The target was the ribosomal processing cysteine protease Prp from Bacillota.

Target sequence: MISVAITKRNNQYYSILFDGHAGYDDAGYDIVCSAVSVLVLNTINSIEKFTDDAMTTEFVEEDGHIFTTFPESLSEKSQVLLDAMLLGLEEIQKQYGDEYISLLYKEV

Starting minibinder: SRSDRIKVAEFYFALKEAEENGGGNREDIRELTKEAMKFFKETDDEEAIIEVNDIIKRLLKLLR

Computed backbone of the complex, before any changes:
């Protein structure tokens, strides 16, 4: 099962944890893993390209992990990009079901 | 909770040993990372969430 954990602090995005578990052979898992990873990475790259917002990302491709943190407040552009990312993730979960993808929301 | 705070302290101790040993055993770090990510997903303790966030970040740096 692929998991994406999103943490907000004071109503702002604080961290995103993607845990993809590399090495599975299930074709449905591979499709969902690819879709989620591209969506997460495209969002991160868009924030970096189109804003000056502070952001750090640790990416371990071998283990299928992406961990991004936002140490400061985010511009409106980044908030929209992240909201769009969540919309897409929720649609992937609806399409494939909870056995393939888990979305977890935390407030701190 | 107290048990969550104890678990965070255990993660910090293991992380610091790994960092001092120049990254340590890669497979042990992978297992520790999996345990920390599971804890991060399961805990409701706000202070633990913030601290384990830092732990996971540093563990993933060792695996890069």
């Amino acid at each position: 099962m692929i998991s994406v954990a999103i943490t907000k602090r004071n109503n702002q995005y604080y961290s995103i944890l993607f845990d993809g578990h590399a090495g599975y052979d299930d074709a449905g898992y591979d499709i969902v893993c690819s879709a989620v990873s591209v969506l997460v990475l495209n969002t991160i790259n868009s924030i970096e390209k189109f804003t000056d917002d502070a952001m750090t990302t640790e990416f371990v491709e071998e283990d299928g992990h992406i961990f991004t943190t936002f140490p400061e407040s985010l511009s409106e552009k980044s908030q929209v990009l992240l909201d769009a990312m969540l919309l897409g993730l929720e649609e992937i979960q609806k399409q494939y079901g909870d056995e393939y993808i888990s979305l977890l929301y935390k407030e701190v | 909770s107290r048990s969550d705070r104890i678990k965070v302290a255990e993660f910090y101790f293991a992380l610091k040993e790994a960092e001092e040993n120049g990254g340590g055993n890669r497979e042990d770090i992978r297992e520790l990372t999996k345990e920390a990510m599971k804890f991060f997903k399961e805990t409701d303790d706000e202070e633990a969430i913030i601290e384990v966030n830092d732990i996971i970040k540093r563990l993933l740096k060792l695996l890069r």

All structures and binding changes here were predicted by a computational model, not measured.

The first mutant was K41W+I56F. On the binder's second helix, K41 had a salt bridge to target D19, a hydrogen bond to S3, a backbone hydrogen bond to K106 and contact with L104. On the third helix, I56 rested against target F67. The pair was predicted to perform worse than the starting sequence, which remained the working design. W41 lay across target S3, V4, A5, S102 and L104, while F56 kept F67 and reached target L17. The extra packing probably did not repay the lost polar bonds, though either mutation could have been responsible.

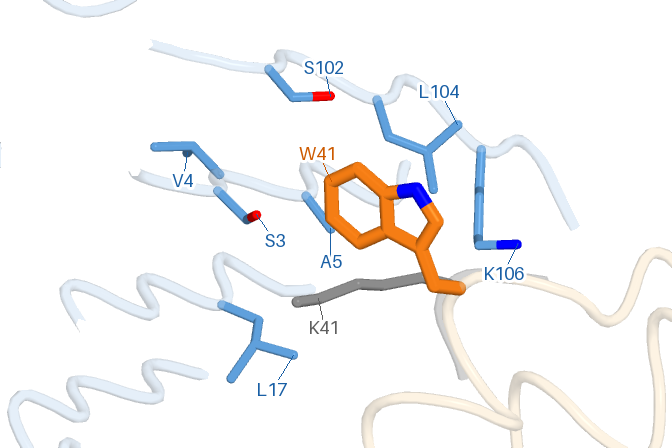
K41W, with the old side chain in gray, the new one in orange, and target residues including S3, A5, L104 and K106 in blue. These views use one predicted model apiece and draw its polar contacts as dashes; only those that persist from model to model count as bonds in the text.

Next, I56N put a small amide in place of the isoleucine on target F67. In the model, this made the binder far less sticky toward the target. No reliable bound arrangement emerged, so the reason is an inference: asparagine is costly to pull out of water and offers a phenyl ring little nonpolar surface.

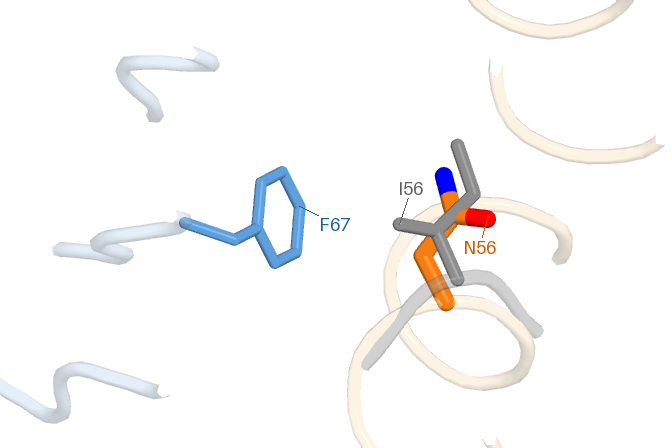
I56N beside target F67.

T33H changed a second-helix threonine that only grazed target H65. Honestly, the prediction looked like a step backward. H33 did settle against H65, but binder M37 lost its own contact there, R30 stopped packing against target D63, and K41 lost its backbone bond to target K106. Although binder F40 gained contact with K106, the larger ring seemed to disturb more than it added.

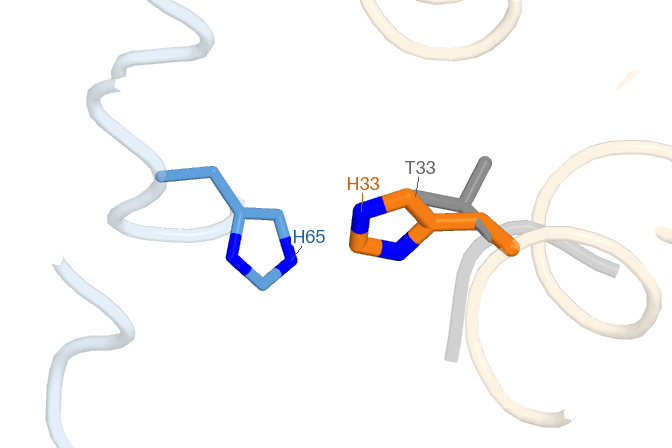
T33H beside target H65.

L60M altered a third-helix leucine nestled among target E58, V60, H65 and F67. According to the structural model, it increased binding, and it joined the working design. M60 kept all those neighbors and added target F59. Farther away, binder K34 gained a salt bridge to target D63, R30 shifted its packing from D63 to target E62, and K61 lost touch with E58. The longer, unbranched methionine probably followed the surface of these strands more closely.

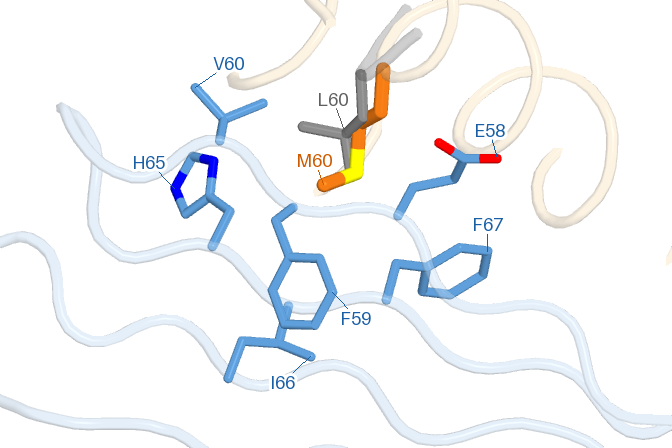
L60M among target E58, F59, V60, H65 and F67.

I50V+I56V shortened two third-helix isoleucines, which touched target V108 and F67 respectively. The predicted interface was likely worse than that of the working design. Both valines kept those partners, and V50 also met target Y14, so the contacts offered no clear explanation. Removing a carbon from each side chain may simply have loosened the fit.

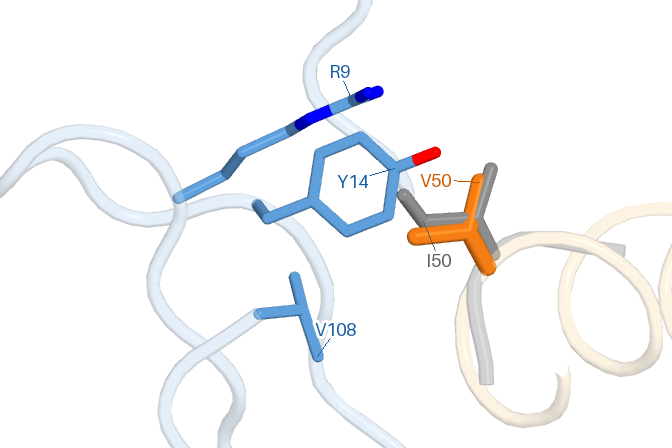
I50V with target R9, Y14 and V108.

In F40E+I49Y, the residues replaced were a second-helix phenylalanine lying on target L17 and a third-helix isoleucine against target K106 and V108. The model returned severely impaired binding, with no trustworthy placement of the binder. A charge next to leucine could have been costly, as could a bulky tyrosine in an isoleucine's space, but the two effects were not separated.

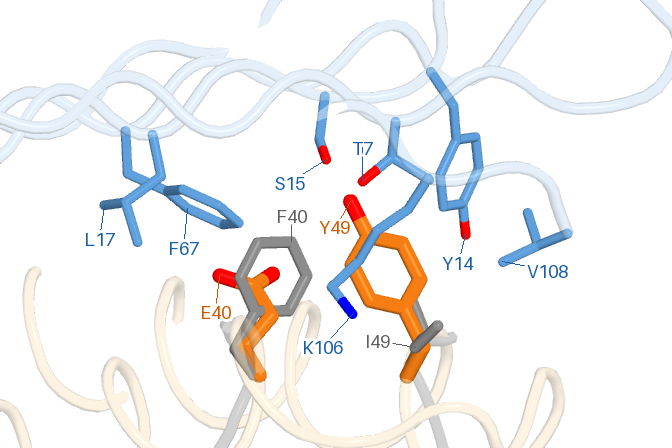
F40E+I49Y laid onto the earlier design's pose, with target residues including L17, F67, K106 and V108.

M37E targeted the second-helix methionine that leaned on target L17 and H65. This form was predicted to perform far worse than the working design. The model could not settle on a complex. Glutamate has a similar reach to methionine, so the likely trouble was burying a carboxylate on a largely nonpolar patch.

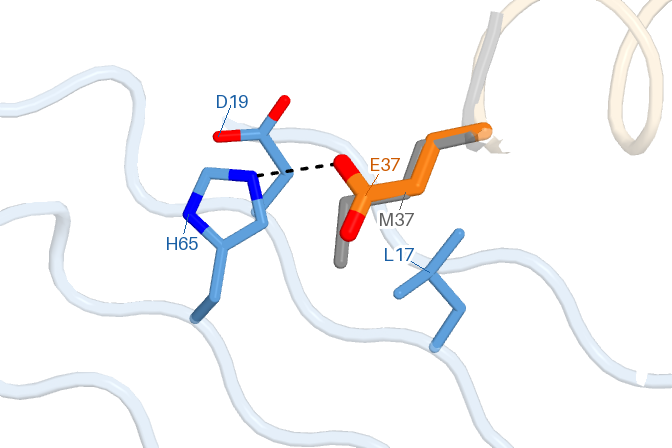
M37E near target L17, D19 and H65.

N53I+M60I changed two third-helix positions. N53 had hydrogen-bonded to target S15 and touched Y14 and F67, while M60 spanned target E58, F59, V60, H65 and F67. Together the mutations left the binder much less sticky in the model. I53 kept the aromatic neighbors but lost the hydrogen bond, and I60 no longer reached F59 or H65. Isoleucine branches close to the backbone and may have fitted poorly at 60, though removing the polar group at 53 could also have contributed.

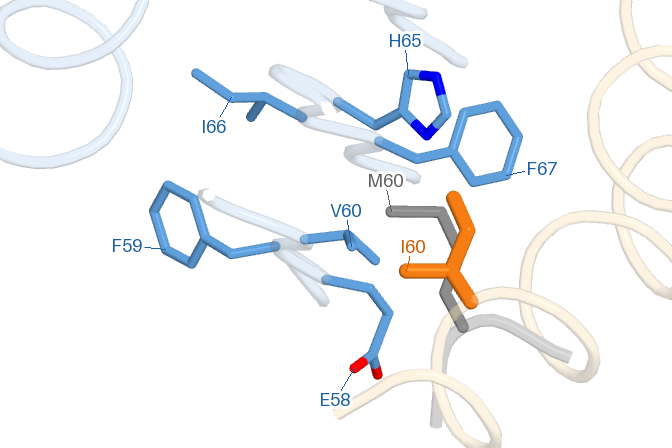
M60I with target E58, F59, V60, H65 and F67.

K34N replaced the second-helix lysine that lay against target D63 and formed a salt bridge with it. Frankly, the computed result looked like a setback. N34 only brushed target H65, and among other shifts, binder N53 lost its bond to target S15 and I49 lost contact with target K106. Asparagine presumably lacked both the length and the charge to engage D63.

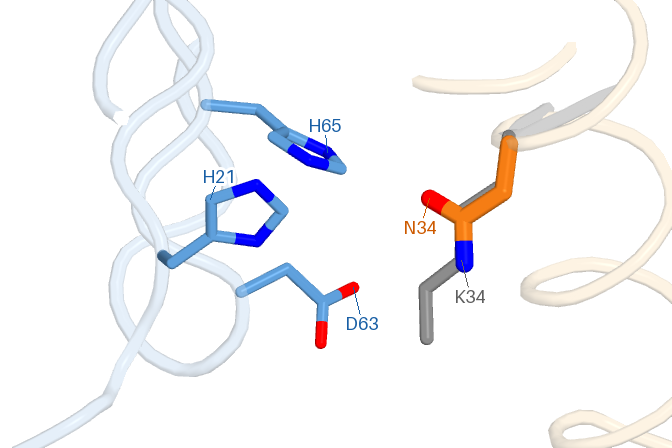
K34N near target H21, D63 and H65.

N53E+K57E placed two acids a turn apart on the third helix. Both old residues touched target F67, with N53 also contacting Y14 and bonding to S15. The structural model indicated increased binding, so both mutations joined L60M in the working design. E53 kept the asparagine's partners, packed against and hydrogen-bonded to target T7, and formed a salt bridge with target R9. E57 stayed on F67, though close to the like charge of target E58. Binder I50 also gained contact with R9, and K61 regained E58. The richer polar network may have helped, but the gain belonged to the pair.

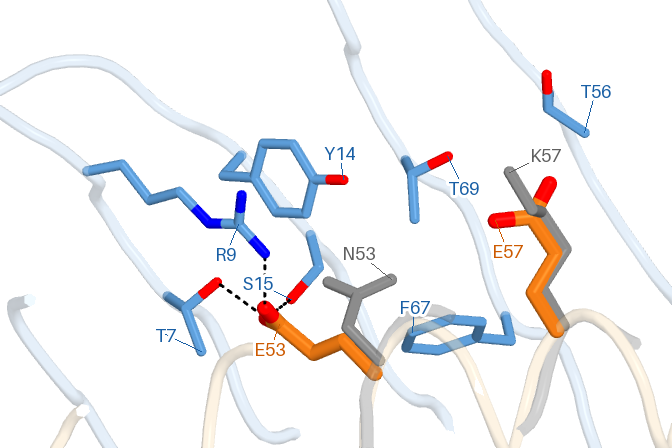
N53E+K57E with target residues including T7, R9, Y14, S15 and F67.

D44Y changed an aspartate in the loop between the binder's second and third helices, which had no consistent contact with the target. The modelled interface was likely far worse than the working design's, and no dependable complex was found. Lost contacts at this position could not explain that. Aspartates often stabilize turns and helix starts, so one possibility is that the loop needed D44 to hold its shape.

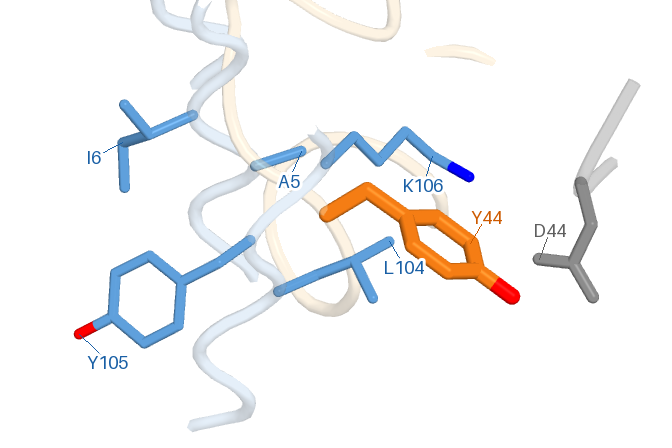
D44Y laid onto the earlier design's pose, near target A5, I6, L104, Y105 and K106.

E53T shortened the glutamate that bridged to target R9, bonded to T7 and S15, and touched Y14 and F67. The model reported essentially unaltered binding, and E53 stayed in the working design. T53 retained only the aromatic contacts. Elsewhere, binder E57 gained a hydrogen bond to target T69 and was no longer close to E58, while binder F40 traded target K106 for F67. These adjustments may have compensated, and they suggested that the E53 polar network was not indispensable.

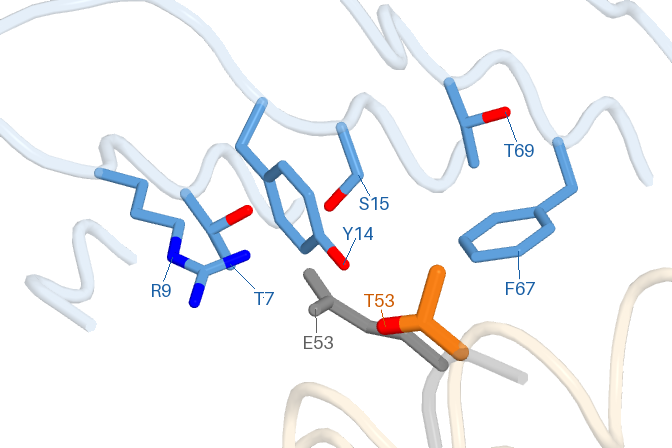
E53T with target T7, R9, Y14, S15, F67 and T69.

M37I+K41F replaced the methionine on target L17 and H65 along with the lysine that engaged target S3, D19, L104 and K106. Against the target, this mutant was predicted to fare far worse than the working design. The binder shifted position, leaving I37 without a steady partner and F41 just skimming target D30 and I31. As with the earlier tryptophan, an aromatic ring at 41 could not replace the salt bridge, which may have helped hold the helix in place.

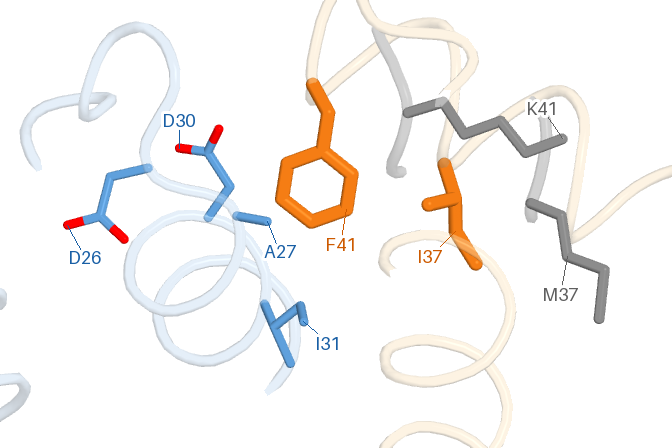
M37I+K41F with the old binder laid onto the new pose, near target D26, A27, D30 and I31.

M37I was then tried alone, at the same site against target L17 and H65. It made the binder stickier in the model and was carried into the working design. I37 touched the same residues as methionine, so the contacts did not explain the gain; a stiffer hydrophobic side chain may have lost less freedom on binding. The result also pointed to K41F, alone or in combination, as the problem in the previous mutant.

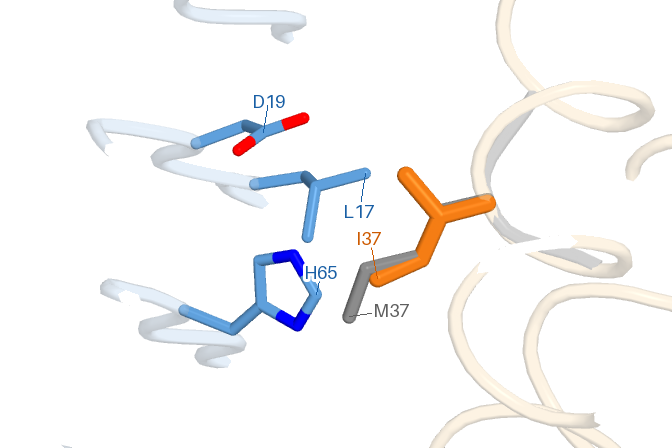
M37I near target L17, D19 and H65.

R30A cut back a second-helix arginine that formed salt bridges with target E62 and D63. Put plainly, the prediction looked like a step backward. A30 made only glancing contact with D63. Much like K34N, this suggested that the acidic patch favored long, positively charged partners.

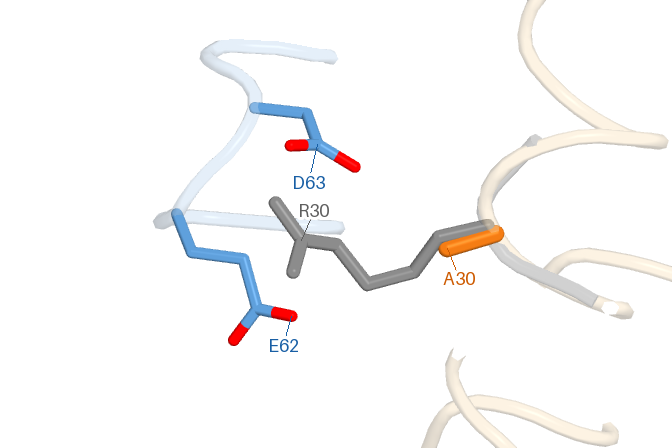
R30A beside target E62 and D63.

E20A+I50E combined a change on the first helix, where E20 had no lasting target contact, with one at the isoleucine touching target R9 and V108. According to the model, binding decreased sharply. A20 remained out of contact. E50 kept both neighbors and even formed a salt bridge with R9, while binder E53 stopped packing against target T7. A charge beside V108 may have cost more than the bridge returned, although an effect of E20A on the binder's fold could not be excluded.

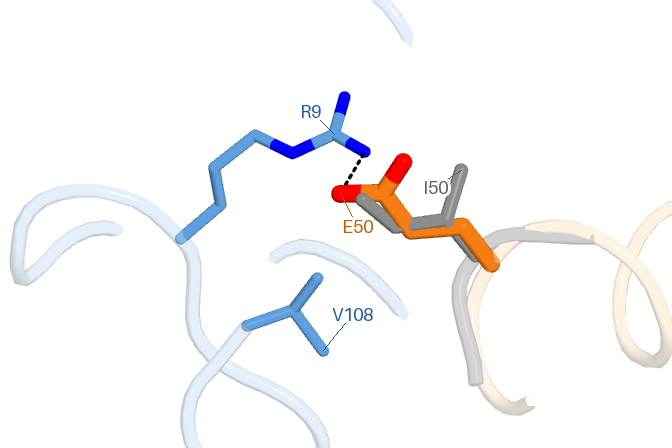
I50E with target R9 and V108.

E57W replaced the glutamate that touched target F67 and sat near the negative charge of target E58. The predicted interface was likely worse than that of the working design. W57 removed the like-charge pairing and spread over target T56, T57, E58 and F67, so the contacts alone did not account for the loss. Perhaps the bulky ring shielded polar groups from water without giving them new partners.

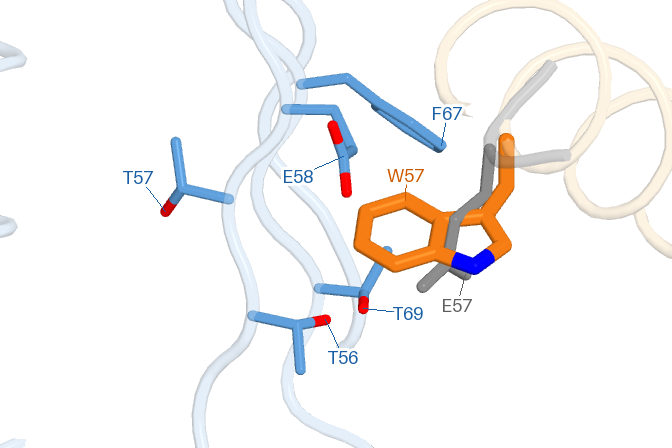
E57W with target T56, T57, E58, F67 and T69.

The best design overall was M37I+N53E+K57E+L60M, which had a confidently modelled interface and was predicted to bind far better than the starting minibinder.

Final sequence: SRSDRIKVAEFYFALKEAEENGGGNREDIRELTKEAIKFFKETDDEEAIIEVEDIIERLMKLLR

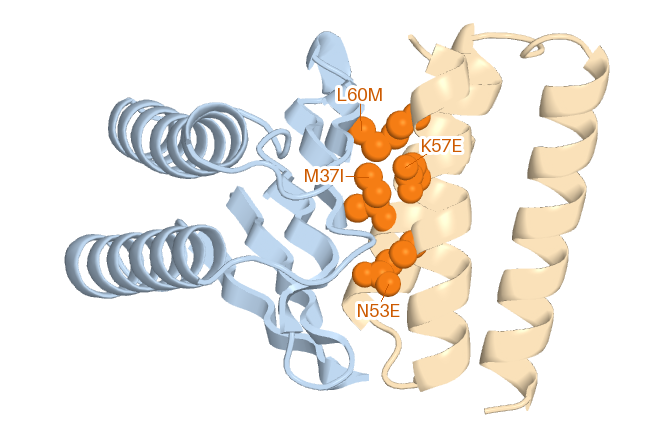
The whole final complex, with the target in pale blue, the binder in pale orange, and the side chains changed by M37I+N53E+K57E+L60M as orange spheres.

Taken together, the predictions favored a binder whose second and third helices laid well-fitted hydrophobic side chains across the target's strands. That meant isoleucine at 37 and phenylalanine at 40 on target L17, isoleucine at 56 on F67, flexible methionine at 60 by V60 and H65, and isoleucines at 49 and 50 by V108. Around that core, they favored long positive side chains: binder K41 for target D19, and binder R30 and K34 for target E62 and D63. Glutamates at binder positions 53 and 57 were favored as a pair, with threonine about as good at 53.

The predictions argued against an acid at binder position 37, a small polar residue at 56, histidine at 33, tryptophan at 57 and tyrosine in place of the loop's D44. Aromatics at 41 and acids at 40 or 50 also fared poorly, though only tested alongside other mutations. In the model, preserving snug nonpolar packing and the binder's positive partners for the target's acids served better than adding bulk to touch more of the target.